Researcher: How does a minibinder hold on to a surface where greasy side chains lie among amides and exposed backbone? That is the problem posed by this site on a SnoaL-like domain-containing protein from Geminocystaceae.

The target sequence is: MPEIINQNNQIINEFLIQKQVAKFADAVNRRDQKEFTSLWLSDGIWELKPPMNINVQGKENIEQTFIQLLNNWEFFVQMAHSGVIEINGNQATARWCMNEIGRDYDGKGFQNFGMYEDQLILQENIWLFIKRTYHFAYIDEPKLSGTAFSLSHIV

The starting binder is: FMFFLFRLSRRSRRRRWRGLSPEEARRAFEELAREFREAARENGGKNQYLVDLVVRNNSELLEEAIRNGASREELAELLDQLDFALRFAMI

A model of the two together, with the target as the first chain:
């Protein structure tokens, strides 16, 4: 039953890709640079579109950028929502609705809604990001009067 | 502050840089980059990595746009984007 086996492989790989995106948000929320870096192909590209215009090439540079971006925030939470995935052999594309919220050390709030557009490759049974491109849909500065708690102690 | 400045810049960005030749755009770019690099140094170097990253990526975009014959309005838009990104890097 090759057709049934192919359908099962498709479902399994969609789940594995969803896990990588969940790990990305998990790494952001727990500030886990090792987990974050492990998700990338060694020459992966992390890109933020206008108005940020940031393009970072290579997993070592991606790790450094991750650390520096999070250092600016008292707290920062990324929520990734269910995505649309297309698999073609050992490569895939996907898109994911995102919600991000944070507060800087001066008390200024930041919130955005956007979409990650992804290219992935299956390498040694692991899906890795070739390229992640963030498209901003909405940016706001909410008043955030609440108390923030770190999640980086959770392992 | 960032959203207030971003919204004002968005409403008035064409008035601030309405038509830039490639040479004018390069000069404006260099002035903004110098200003924010100096601000990062005065802030103990805290923001220097992100400021340098923003400057490098946007310098590449500007030169590519000039090579591809970008309009005067398109060059002005790139300067508005640089200004926004630099203000964000200085958080």

Modeller: It has to cover the nonpolar patches while giving the polar groups partners to replace water. At the start, the binder's second helix lies against a target strand, around Ile54, and a target helix, around Gln68. Its third helix covers the target's Pro51, Met52 and Trp73. All structures and outcomes here are computed predictions, untested by experiment.

Researcher: Taking that design as the parent sequence, what does Y49W do in the second helix?

Modeller: It is predicted to be very harmful. The binder's Tyr49 rests against the target's Gln64, Thr65 and Gln68 and hydrogen-bonds to Thr65. With tryptophan, the binder cannot be placed reliably, so poor fit of the larger ring is only an inference.

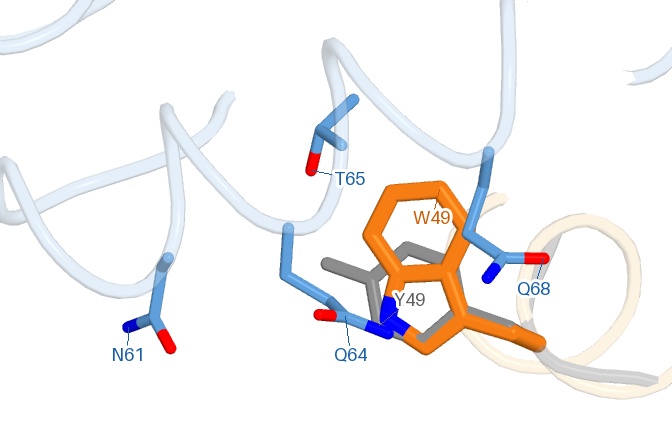
Y49W laid onto the earlier pose, with the old side chain gray, the new one orange, and target Asn61, Gln64, Thr65 and Gln68 blue. Here and below, any dashes link polar atoms that lie close in one sampled model; the text goes by what most predictions agree on, which may be fewer bonds.

Researcher: And N57Q, further along that helix?

Modeller: The modelled interaction gets weaker. The binder's Asn57 touches the target's Ile54 and Asn55 and hydrogen-bonds to the Asn55 backbone. Glutamine carries the same amide one carbon further out, which may suit that strand less well, though its placement is too uncertain to tell.

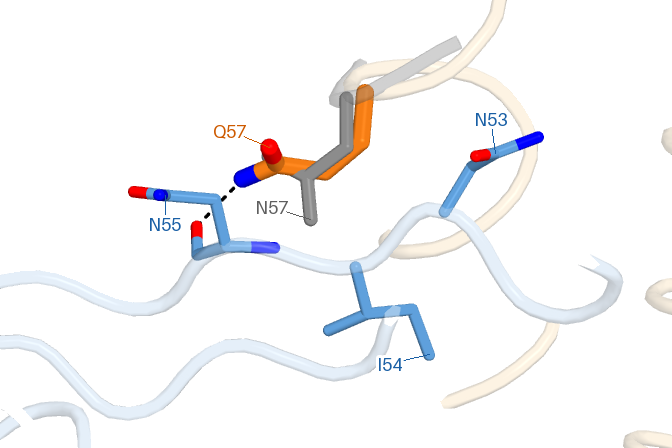
N57Q with target Asn53, Ile54 and Asn55.

Researcher: What about K46S, also in the second helix?

Modeller: It is predicted to be harmless, with no real gain. The binder's Lys46 only grazes the target's Gln68 and Asn72, and serine just brushes Gln68. The binder shifts, but so light a contact probably contributes little. The parent sequence stays.

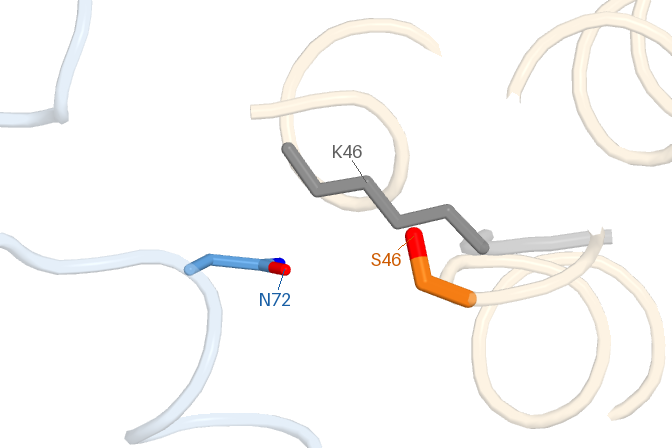
K46S with target Asn72.

Researcher: How does F6E fare, in the loop near the binder's N-terminus?

Modeller: It comes out level in the prediction, although the binder moves. Neither phenylalanine nor glutamate makes lasting contact with the target, which may be why such different chemistry matters so little. The swap is not kept.

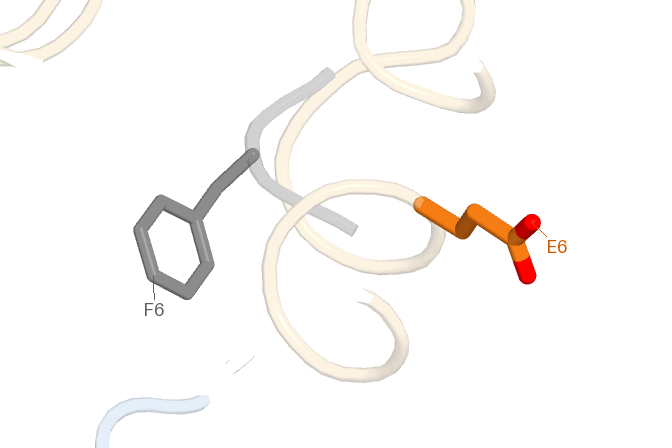
F6E, with the old binder laid onto the new pose and no target residue close enough to draw.

Researcher: What happens with I91A, at the C-terminus?

Modeller: It is predicted to improve binding greatly. The binder's Ile91 lies against the target's Trp73 and Asp104, while alanine keeps only Trp73. The binder resettles, so that its Gln81 reaches the target's Pro51 and its Ala89 backbone hydrogen-bonds to the target's Asn72. Removing a bulky, greasy group beside an acidic residue plausibly lets the third helix seat better. This variant becomes the parent sequence.

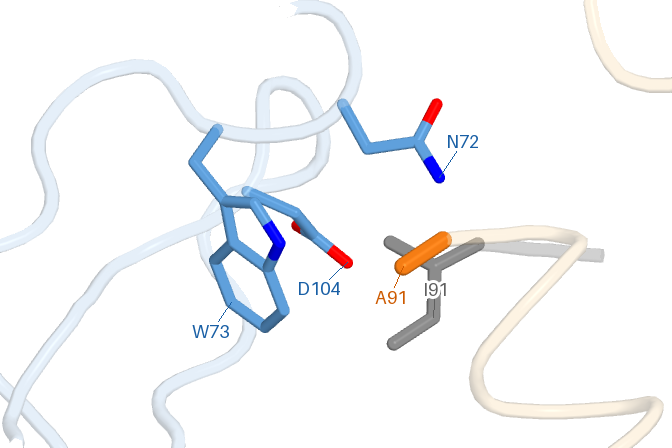
I91A with target Asn72, Trp73 and Asp104.

Researcher: What does N57Q do on this parent sequence?

Modeller: It comes out behind in the prediction. Glutamine keeps asparagine's contacts, including the bond to the target's Asn55 backbone. The binder's Phe88 backbone and Ala91 gain contact with the target's Asn72, but its Leu53 leaves the target's Val56. The longer side chain may keep its bond at the expense of packing nearby.

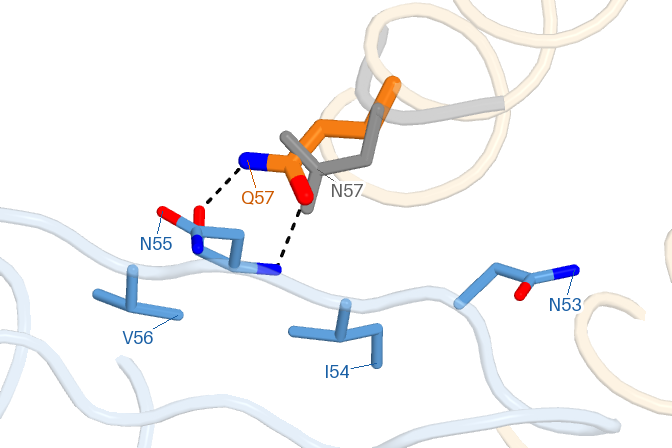
N57Q with target Asn53, Ile54, Asn55 and Val56.

Researcher: And R72D, in the binder's third helix?

Modeller: Predicted binding is essentially unchanged. Neither arginine nor aspartate steadily touches the target, so the charge reversal seems too remote to matter. It is not carried forward.

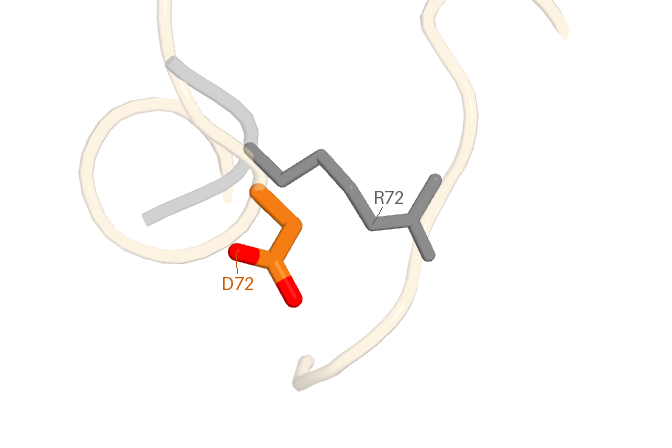
R72D, with no target residue close enough to draw.

Researcher: How does Y49W behave with Ala91 in place?

Modeller: The modelled interaction gets much weaker. In this parent sequence, Tyr49 hydrogen-bonds to both the target's Thr65 and its Asn61 backbone. Tryptophan still bonds to Thr65 and lies against Asn61, Gln64 and Gln68, but loses the backbone bond and the packing against Thr65. A broader ring with a differently placed donor apparently matches this helix poorly.

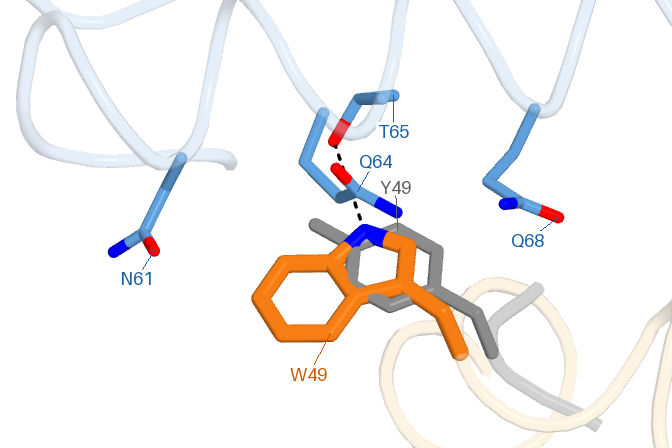
Y49W with target Asn61, Gln64, Thr65 and Gln68.

Researcher: What about N57I?

Modeller: It is predicted to impair binding severely, leaving no dependable arrangement of the complex. Isoleucine's side chain cannot replace the hydrogen bond from the binder's Asn57 to the target's Asn55 backbone. Covering that polar group without offering a partner is probably costly.

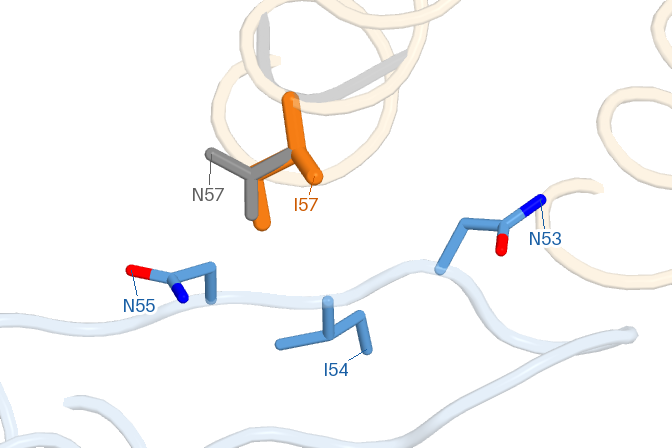
N57I laid onto the earlier pose, with target Asn53, Ile54 and Asn55.

Researcher: And A89Y, near the end of the third helix?

Modeller: That variant comes out far behind in the prediction. Tyrosine reaches the target's Met52, Ile54 and Leu69 and hydrogen-bonds to the Met52 backbone. However, the bond from the binder's Ala89 backbone to the target's Asn72 disappears, and the binder's Ala91 leaves the target's Trp73. The ring seems to win its contacts by displacing the end of the helix.

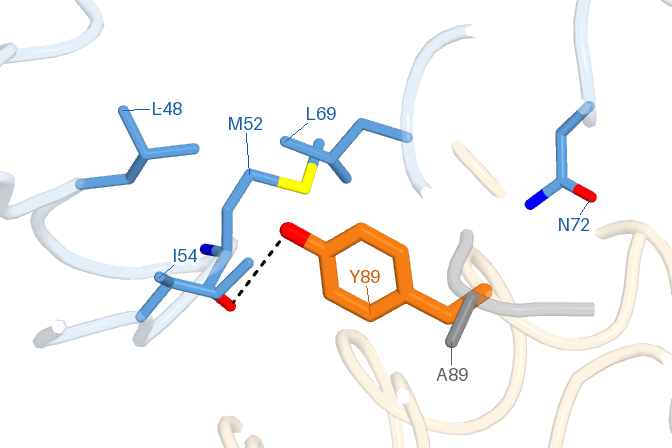
A89Y with target Leu48, Met52, Ile54, Leu69 and Asn72.

Researcher: What does L50Q do in the second helix?

Modeller: It is predicted to be very harmful. The binder's Leu50 nestles against the target's Gln68 and Leu69, and with glutamine no trustworthy binding position emerges. An amide is presumably a poor substitute for hydrocarbon against a leucine.

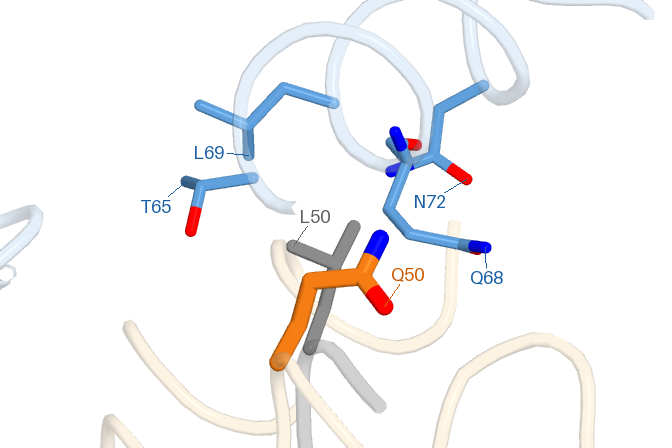
L50Q with target Thr65, Gln68, Leu69 and Asn72.

Researcher: How about Y49F?

Modeller: The modelled interaction gets weaker. Phenylalanine preserves the packing against the target's Gln64, Thr65 and Gln68, but has no hydroxyl to bond to Thr65 or the Asn61 backbone. Together with the larger loss for tryptophan, this suggests that both tyrosine's shape and its hydroxyl matter.

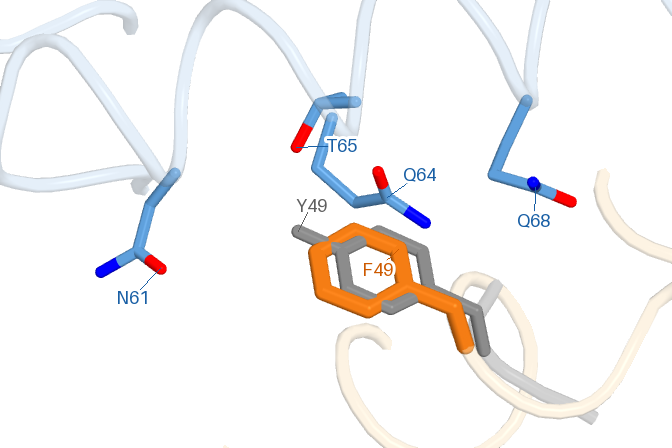
Y49F with target Asn61, Gln64, Thr65 and Gln68.

Researcher: And L53A, a turn further along?

Modeller: Predicted binding is badly impaired, and the binder's placement becomes uncertain. Its Leu53 covers Ile54 and Val56 on the target strand. Alanine is likely too short to span that nonpolar patch.

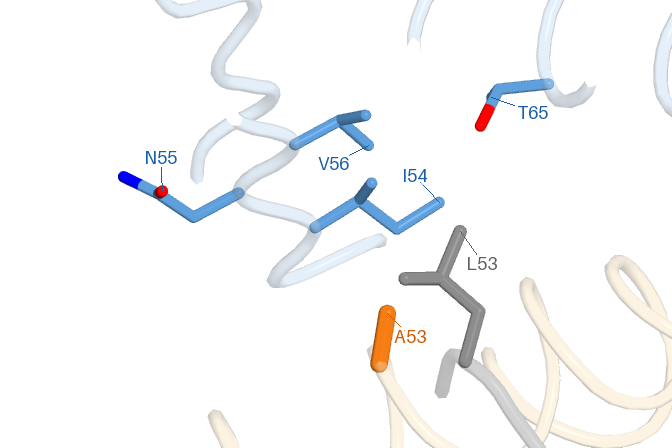
L53A with target Ile54, Asn55, Val56 and Thr65.

Researcher: What happens with A85V, in the third helix?

Modeller: It falls far behind in the prediction. Valine touches the target's Met52, as alanine does, but the binder's Gln81, Phe84 and Ala91 lose contact with the target's Pro50, Met52 and Trp73, respectively. The branched side chain probably props the helix away from a surface that alanine lets it approach closely.

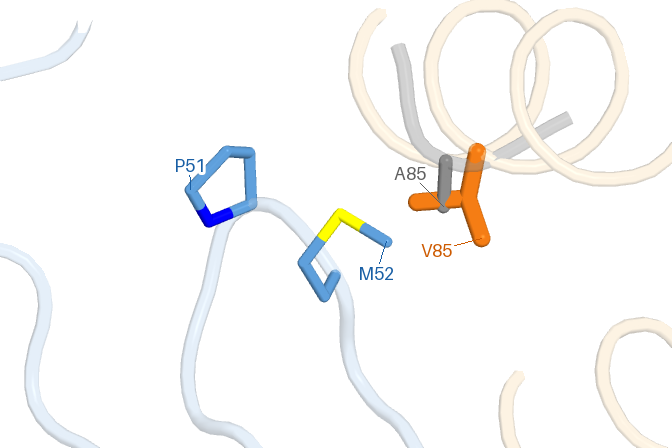
A85V with target Pro51 and Met52.

Researcher: What about N57D?

Modeller: It is predicted to be helpful. Aspartate keeps the contact with the target's Ile54 and the bond to the Asn55 backbone, though it no longer packs against Asn55. The binder's Arg56 and Asn58 gain bonds to the target's Asn55 and Met52 backbones, respectively, and its Arg10 forms a salt bridge with the target's Glu141. The binder's Val54 loses touch with the target's Ile54. A carboxylate of asparagine's length may accept a backbone hydrogen bond more strongly while bringing its neighbours into line. This becomes the parent sequence, with Ala91 retained.

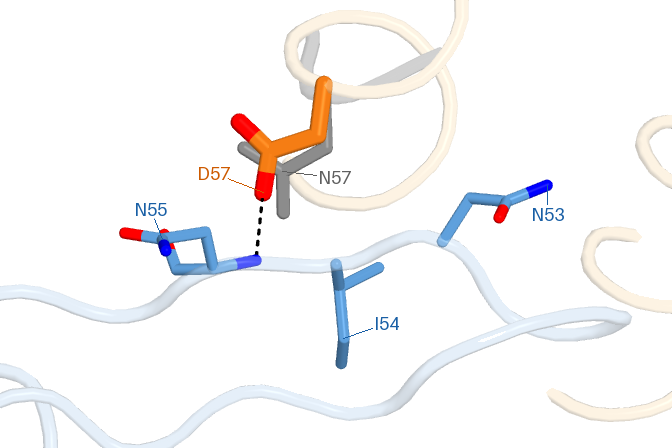
N57D with target Asn53, Ile54 and Asn55.

Researcher: And D57E from there?

Modeller: The modelled interaction gets weaker. Glutamate still bonds to the target's Asn55 backbone, packing against Asn55 returns, and the binder's Val54 regains the target's Ile54. But the bonds just gained by the binder's Arg10, Arg56 and Asn58 vanish. The charge is the same, so extra length is the likely cause, as with glutamine.

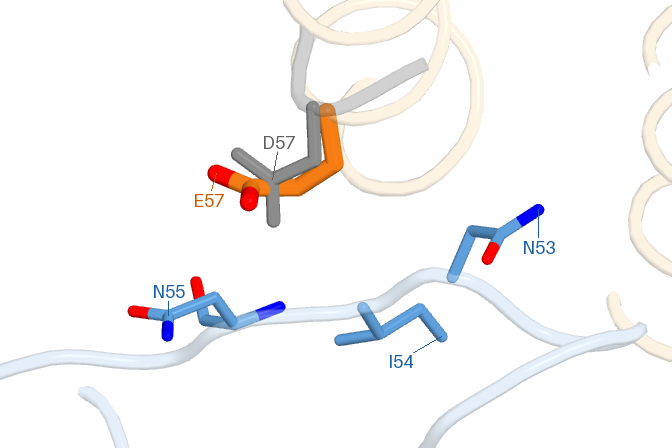
D57E with target Asn53, Ile54 and Asn55.

Researcher: What does F88M do in the third helix?

Modeller: It is predicted to be harmless, without being an improvement. Like phenylalanine, methionine lies against the target's Met52, Trp73 and Phe110, so nonpolar bulk seems to suffice without a ring. The binder shifts, adding a backbone bond from Met88 to the target's Asn72 and losing its Arg10 salt bridge. The parent sequence keeps Phe88.

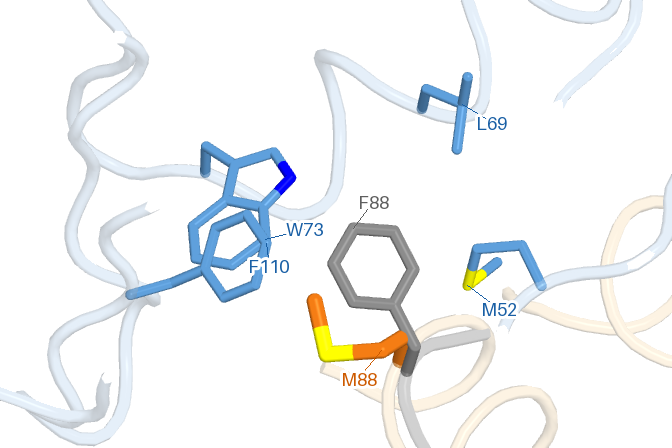
F88M with target Met52, Leu69, Trp73 and Phe110.

Researcher: And M90L, in the same helix?

Modeller: It comes out about even in the prediction and is not kept. Neither side chain stays in contact with the target. The salt bridge between the binder's Arg10 and the target's Glu141 disappears here too, which suggests that it contributes little.

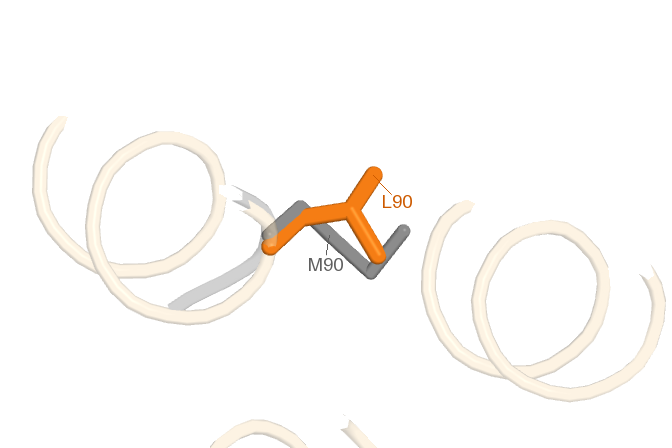
M90L, with no target residue close enough to draw.

Researcher: Which design is best overall?

Modeller: The one carrying I91A and N57D. It comes out far ahead of the start in the prediction, and its interface is modelled with confidence.

Its sequence is: FMFFLFRLSRRSRRRRWRGLSPEEARRAFEELAREFREAARENGGKNQYLVDLVVRDNSELLEEAIRNGASREELAELLDQLDFALRFAMA

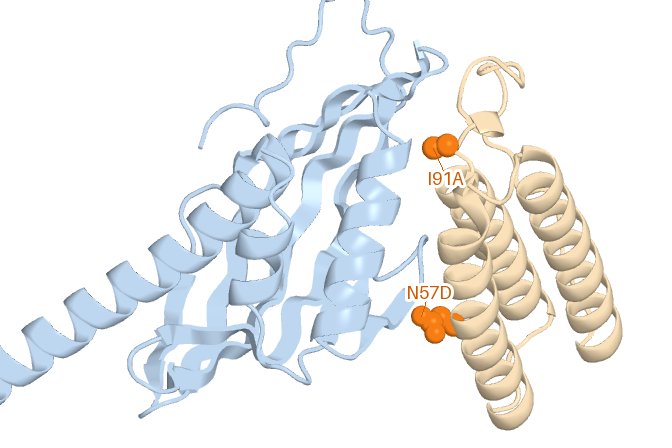
The whole final complex, with the target pale blue, the binder pale orange, and the side chains changed by I91A and N57D as orange spheres.

Researcher: So what does this target want from a binder?

Modeller: On the binder's second helix, the predictions favor tyrosine at 49, bonding to the target's Thr65 and Asn61 backbone, and leucines at 50 and 53, covering the target's Leu69, Ile54 and Val56. At 57 they favor a short hydrogen-bond acceptor facing the target's Asn55 backbone, with aspartate ahead of asparagine.

Along the third helix and the C-terminus, they favor alanine at 85, 89 and 91, apparently so that the binder can sit close to the target's Met52, Asn72 and Trp73. Position 88 takes a large nonpolar side chain, either phenylalanine or methionine. The binder's Asn58, Gln81 and Phe84 also line the interface, though no swap tests them, while positions 6, 46, 72 and 90 tolerate the changes tried.

The predictions argue against tryptophan or phenylalanine at 49, a polar side chain at 50, a small one at 53, a longer or greasy one at 57, and added bulk at those three alanines.